Designing a minibinder against RuvC

How does a small protein grip a surface where greasy side chains lie among charges and exposed backbone? It has to cover the hydrocarbon without stranding polar groups that would otherwise bond to water. That was the problem at this site on RuvC, the bacterial endonuclease that resolves Holliday junctions. All the structures and binding outcomes here came from computation, and none was measured.

The target sequence: MDEVLIGIDPGLAATGYGVISVRGTAIVHRDHGVIRTSSSDATGKRLNILYKEISRLLDLYQPTGVGIEQLFFAKNVTSALPVAEARGVVLLCLEQRALLTQEFTPLEIKQSIVGVGRATKEQVQEMVKFLLGLTQKPKPDHAADALAAAICLYHRSKWHDLSNPRYH

The starting binder, 87 residues with two helices: HSHSHSHSHSELKEEAKRLKVLAEFLEARIKSLDEEYKKVKKKMKKKGASEEQKEEARDLHRHDRTHAKTLKAAIKAQERRIKEALQ

Backbone model:
Amino acid sequence: MDEVLIGIDPGLAATGYGVISVRGTAIVHRDHGVIRTSSSDATGKRLNILYKEISRLLDLYQPTGVGIEQLFFAKNVTSALPVAEARGVVLLCLEQRALLTQEFTPLEIKQSIVGVGRATKEQVQEMVKFLLGLTQKPKPDHAADALAAAICLYHRSKWHDLSNPRYH
Amino acid sequence: HSHSHSHSHSELKEEAKRLKVLAEFLEARIKSLDEEYKKVKKKMKKKGASEEQKEEARDLHRHDRTHAKTLKAAIKAQERRIKEALQ
């Protein structure tokens, strides 16, 4: 039985998702994409669309863990509000399913994927392609970022059982 | 140069530069994996991990490290091929 991990890059207009499975010691790409909503719809309708689509993905893939890019110390409040609203909906979906969630800063994701924090998002996305054995850089950008969060989750969680030994 | 399926010298030069940087990142990732593994080994020793847990950790590290090295080698081979095409 393969463990499934999902990464999410929240945004009201576009929320990225990336799905990987863990097979033995390897990670395998399963899916990626974006949930889009229209600025012509009221915010409540947009959030409801996001809620339904995230719920569908969680029910479809039955993940054991979810990784989310953290919105941390945003200085431009007006550009951060739609992200925070979308993030809230995602967290609600996860809590309703008692799913364990880890949040990662952009720096943590870069360090996990590339080994250094100074990489550009483009360079991180290119590395995601190679790490997952894809023939093309995943698109759109939000989906690639979501896959990066999923891989980061794998790297953070792979040692958990091994570092908490039990005597037999 | 035309905008056909063939790549210009400028495009090949940019690709070679991108591949070089990716290879450098894979080297950094290998070092990061080695550092993480050292920390995990110390934690397992402190907590009295079983021999099975130690073996699993070693195998996970070995697989991750080998994967990164294989990717680095493939990227460097592609970089060399592009540089030869530019000559």

Each round applied one or more swaps to the baseline, the best binder up to that point.

1. The opening round combined L22F, L33N and E56I. The binder's Leu22 lay against the target's Glu126 and Phe130, Leu33 grazed Lys158, and Glu56 rested on Leu162. The set was predicted to be harmless but no help, and the baseline stayed. Phe22 added target Gln123, and binder Tyr37 met target Trp159, but the extra contact brought no evident benefit.

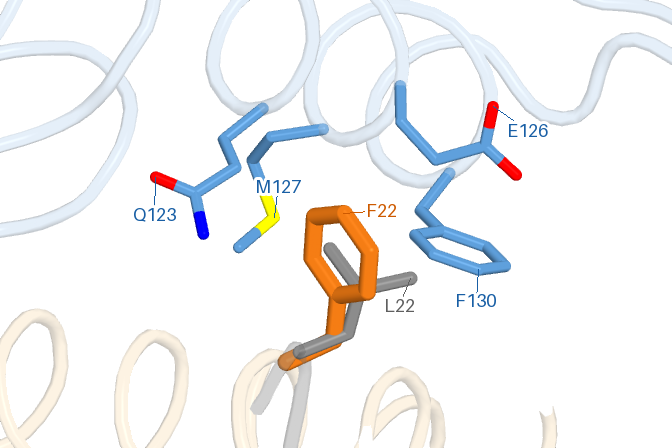
L22F is shown with the old side chain gray, the new one orange, and target Gln123, Glu126, Met127 and Phe130 blue. In every panel, a dashed line is a polar contact in that particular model; some don't hold up in repeat predictions, and the text doesn't count them.

2. Next came A49Y, E56T and H61K. Ala49, in the binder's connecting loop, touched target Pro165, while Glu56 met target Leu162 and His61 brushed target Trp159. These swaps were expected to reduce affinity and were dropped. No reliable bound structure emerged, so contacts could not explain the loss.

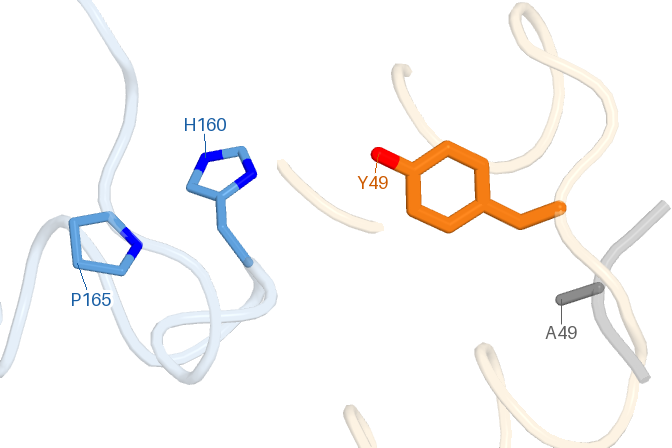
A49Y appears beside target His160 and Pro165.

3. S2H changed a serine near the binder's amino terminus that had no lasting contact with RuvC. Predicted affinity was essentially unchanged, and so the baseline held. The histidine found no partner either.

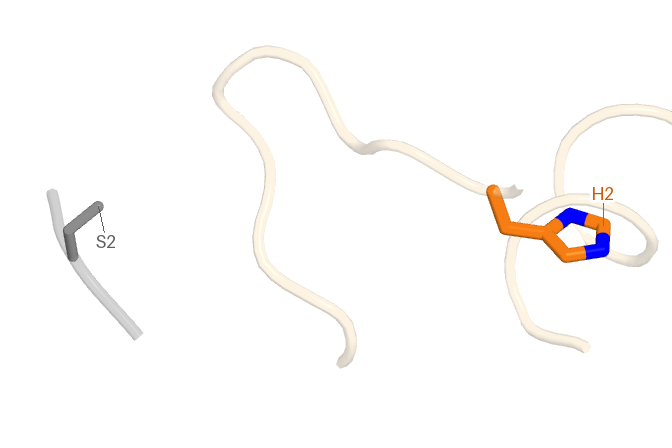
S2H is shown with the old binder laid onto the new pose and no target residue close enough to draw.

4. S2H returned alongside E36Q and L60F. Glu36, on the first helix, skimmed target Trp159, and Leu60, on the second, lay against target Thr25 and Trp159. The combination was predicted to be helpful, and all three swaps entered the baseline. Gln36 and Tyr37 settled against Trp159, while Phe60 met target Tyr154, Lys158, Trp159 and Leu162. Binder Arg29 gained hydrogen bonds to the target backbone, though binder Asp64 lost its salt bridge to Lys158. Fuller packing around the tryptophan may have helped, but no swap could be credited alone.

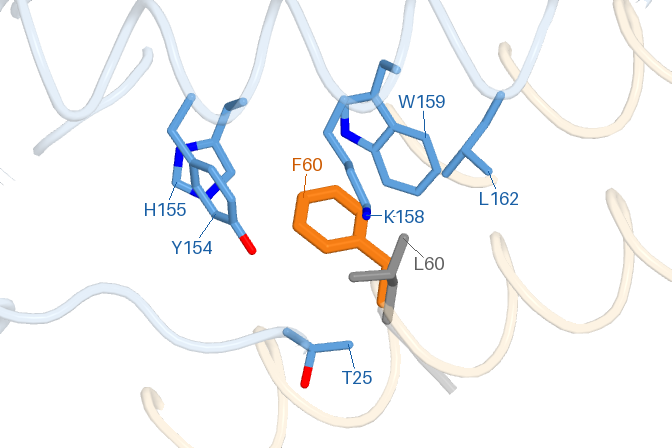
L60F sits among target Thr25, Tyr154, Lys158, Trp159 and Leu162.

5. F25W and A28N both altered the first helix. Phe25 nestled among target Val114, Val116, Ala119, Gln123 and Met127, and Ala28 just reached the loop carrying those valines. The pair was predicted to be harmful and was set aside. Asn28 leaned on Val116, but Trp25 lost Ala119 and Met127, suggesting that the larger ring fitted this hydrophobic patch less well.

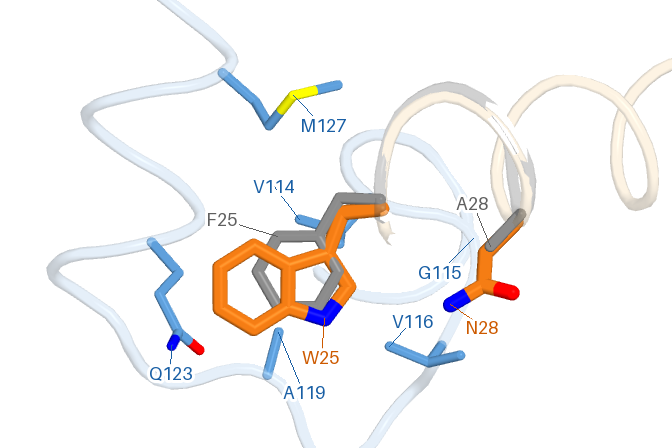
F25W and A28N face target Val114, Val116, Ala119, Gln123 and Met127.

6. What about H67V, on the second helix, where histidine rested on target Leu131? This swap was expected to reduce affinity, so His67 stayed. Valine made no steady contact with the target. Although more hydrophobic, it was probably too short to reach.

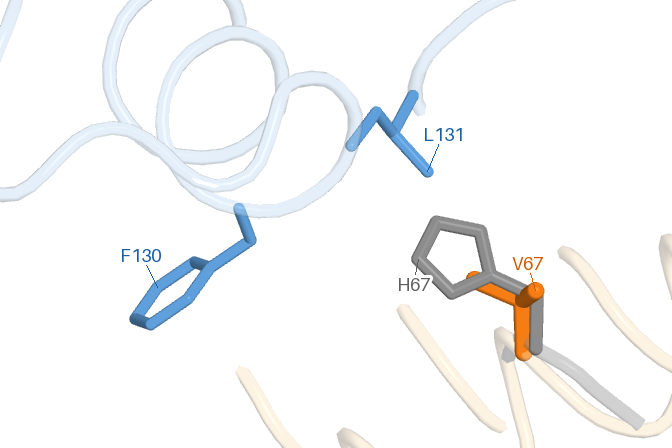
H67V is drawn near target Phe130 and Leu131.

7. L22R, F25I and Y37F arrived together. Leu22 touched target Glu126, Met127 and Phe130, Phe25 occupied the patch around target Val114, and Tyr37 met target Trp159. The prediction was that they would be severely harmful, and none was kept. The variant had no convincing placement on RuvC. Losing the ring at 25 or putting charge at 22 could each have disturbed hydrophobic packing, but the causes could not be separated.

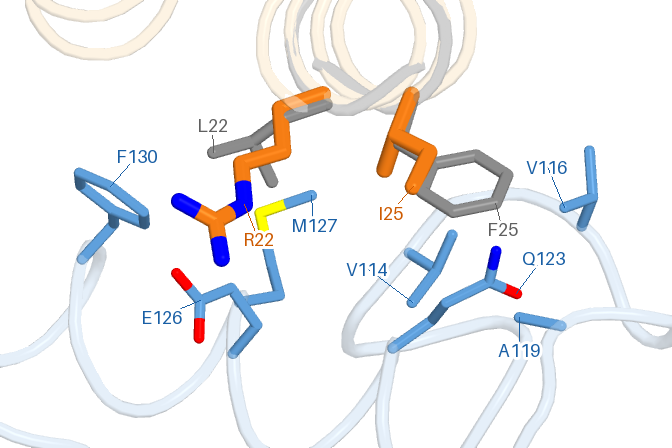
F25I and L22R are laid onto the earlier design's pose, near target Val114, Val116, Glu126, Met127 and Phe130.

8. This round tried L22M, E56V and F60Q. Leu22 had the same partners, Glu56 formed salt bridges with target Lys158 and Arg166, and Phe60 covered the patch around target Trp159. Together they were predicted to be harmless, without a gain, and the baseline stood. Met22 added target Gln123, Val56 gave up the salt bridges, and Gln60 hydrogen-bonded to target Tyr154 and the Thr25 backbone. Polar bonds at 60 may therefore have substituted for aromatic packing.

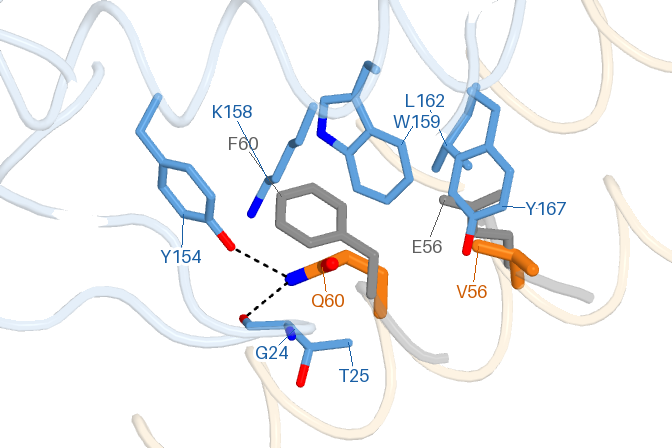
F60Q and E56V appear with target Thr25, Tyr154, Lys158, Trp159, Leu162 and Tyr167.

9. V40R replaced a first-helix valine that sat against target Trp159. It was expected to reduce affinity sharply and was discarded. The complex could not be modelled with confidence. Plausibly, a long, charged side chain was hard to accommodate where a compact hydrocarbon had met the ring.

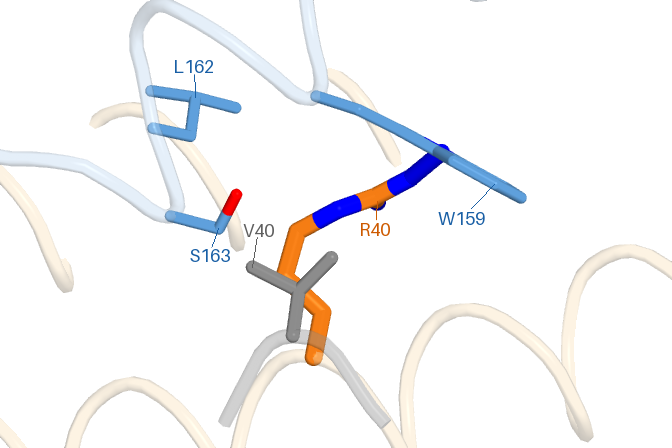
V40R is shown beside target Trp159, Leu162 and Ser163.

10. Then came A28H, Q36L and V40F. Ala28 lightly touched the target loop from Val114 to Val116, while Gln36 and Val40 both contacted target Trp159. Predicted to be harmful, the trio went no further. His28 pressed on the loop, Leu36 kept Trp159, and Phe40 added target Leu162. However, binder Arg29 and Lys47 lost hydrogen bonds to target Val114 and Asn164, respectively, so the added bulk may have shifted the helix.

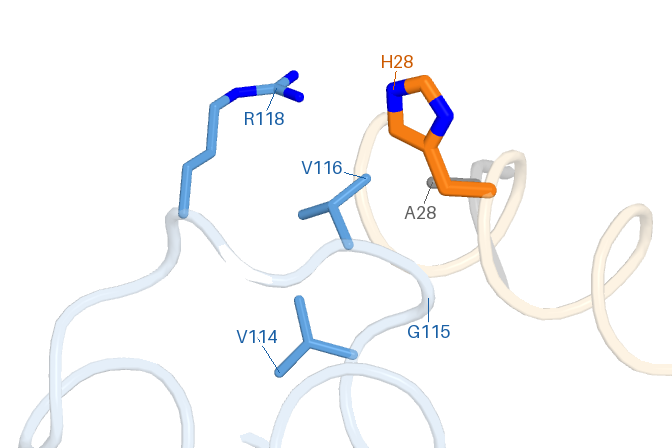
A28H lies by target Val114, Gly115, Val116 and Arg118.

11. K83L altered a lysine near the end of the second helix, with no regular partner on RuvC. The swap was predicted to be neutral and was not adopted. Leucine also stayed out of the interface, which probably explained the indifference.

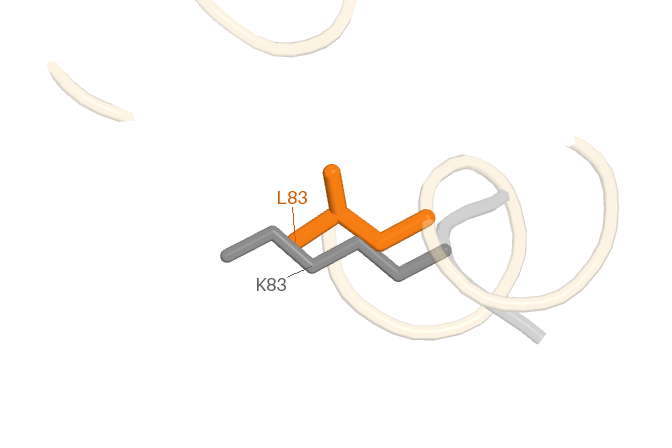
K83L is shown with no target residue near enough to draw.

12. Now consider R29V, on the first helix. Arg29 hydrogen-bonded to the target backbone at Ser112, Ile113 and Val114, bonded to target His155, and lay against target Leu131. Valine was expected to reduce affinity greatly, and arginine remained. No dependable pose was found. The likely reason was that a short hydrocarbon could supply neither arginine's reach nor its side-chain hydrogen-bond donors.

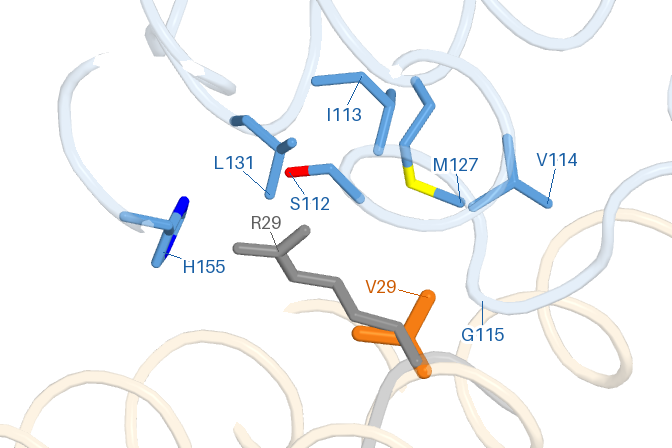
R29V is laid onto the earlier design's pose, among target Ser112, Ile113, Val114, Leu131 and His155.

13. L22I exchanged leucine for its isomer at the position facing target Glu126, Met127 and Phe130. This was expected to enhance affinity, and it became the baseline. Ile22 touched the same residues, so the contacts did not explain the gain. Branching nearer the backbone may simply have fitted better.

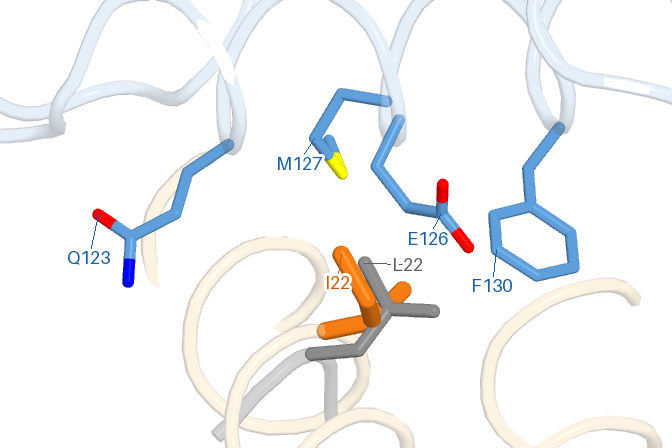
L22I faces target Gln123, Glu126, Met127 and Phe130.

14. H67Q revisited the histidine lying on target Leu131. Glutamine was predicted to be harmful and was rejected. It hydrogen-bonded to the Leu131 backbone, but neither it nor binder Leu71 retained packing against that residue. Taken with the valine result, this suggested that the flat ring supplied a fit that neither replacement could match.

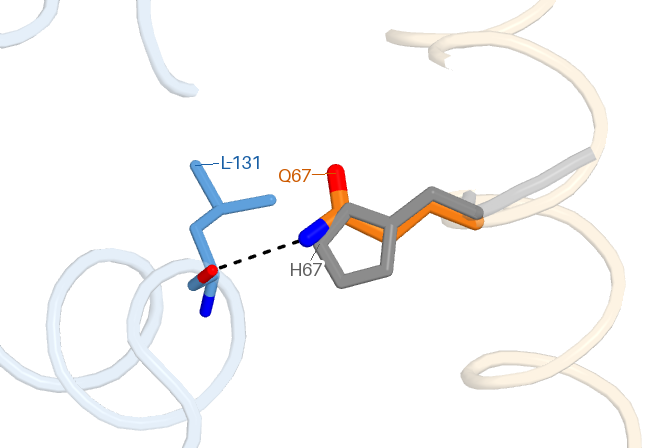
H67Q is drawn next to target Leu131.

15. H61F and L71F placed phenylalanines on the second helix, where His61 had grazed target Trp159 and Leu71 had contacted target Leu131. The pair was predicted to be very harmful, leaving the baseline as it was. There was no trustworthy complex to inspect. Crowding at 71 was one possibility, though either swap could have been responsible.

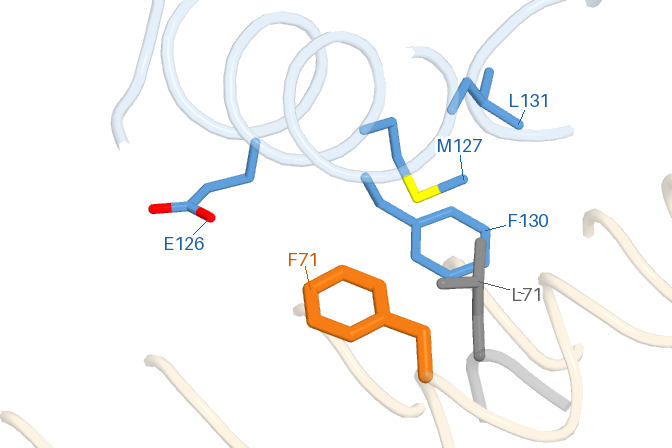
L71F appears with target Glu126, Met127, Phe130 and Leu131.

16. L33D was paired with Q53W. Leu33 had no stable target contact in this baseline, while Gln53, early in the second helix, touched target Pro165 and bonded to the backbone of target Asn164 and Arg166. The swaps were expected to enhance affinity, and both were carried forward. Asp33 hydrogen-bonded to target His155 and Trp159, as binder Arg29 released His155. Trp53 lay against target Pro165 and Tyr167 and bonded to the Leu162 backbone. A carboxylate suits ring NH donors, and an indole suits proline and tyrosine, so either or both may have contributed.

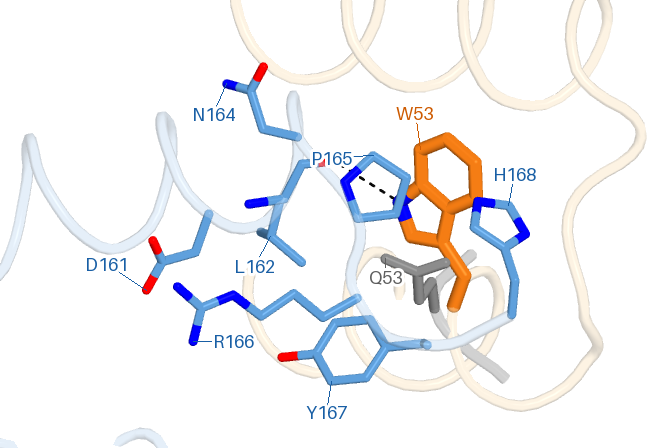
Q53W sits beside target Leu162, Asn164, Pro165, Arg166 and Tyr167.

17. L26Q put an amide where a first-helix leucine touched target Met127. It was predicted to be harmful, and Leu26 was retained. Gln26 kept that contact and bonded to the target's Val114 backbone, but its neighbour Phe25 lost target Gln123 and Met127, and binder Glu15 approached the like-charged target Glu126. The new bond apparently did not repay the disturbed packing.

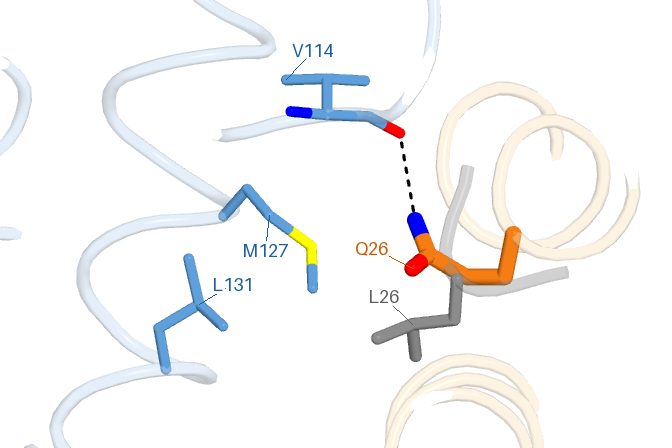
L26Q is shown near target Val114, Met127 and Leu131.

The best design was therefore the one from round 16, carrying S2H, L22I, L33D, E36Q, Q53W and L60F. Together these swaps were expected to enhance affinity greatly over the start, and the interface was modelled with confidence.

The final sequence: HHHSHSHSHSELKEEAKRLKVIAEFLEARIKSDDEQYKKVKKKMKKKGASEEWKEEARDFHRHDRTHAKTLKAAIKAQERRIKEALQ

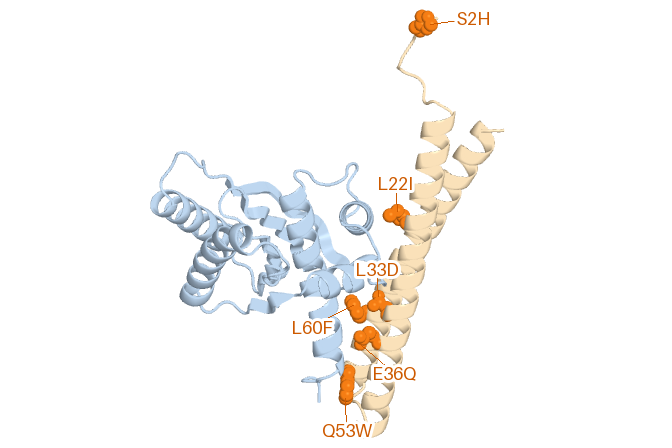
The whole final complex has the target in pale blue, the binder in pale orange, and side chains that differ from the start as orange spheres.

So what did this target want? Around RuvC's Met127, the predictions favored a fitted hydrophobic face of binder Ile22, Phe25 and Leu26. Nearby, they favored Arg29 reaching the target backbone at Ser112, with His67 and Leu71 against target Leu131. Around target Trp159, the preferred binder combined a compact Val40 with Gln36, Tyr37, Phe60 and the hydrogen-bond acceptor Asp33, while Trp53 covered target Pro165 and Tyr167. The gains involving 33, 36, 53 and 60 came only in combinations, and glutamine at 60 was tolerated in one.

The predictions argued most clearly against valine at 29 and arginine at 40, and also against glutamine at 26 and valine or glutamine at 67. Larger rings at 25, 40 and 71 appeared only in unfavorable combinations, and swaps away from the interface made little difference. Above all, they favored side chains that fitted while leaving their neighbours' packing intact, since a new contact or hydrogen bond was often not enough.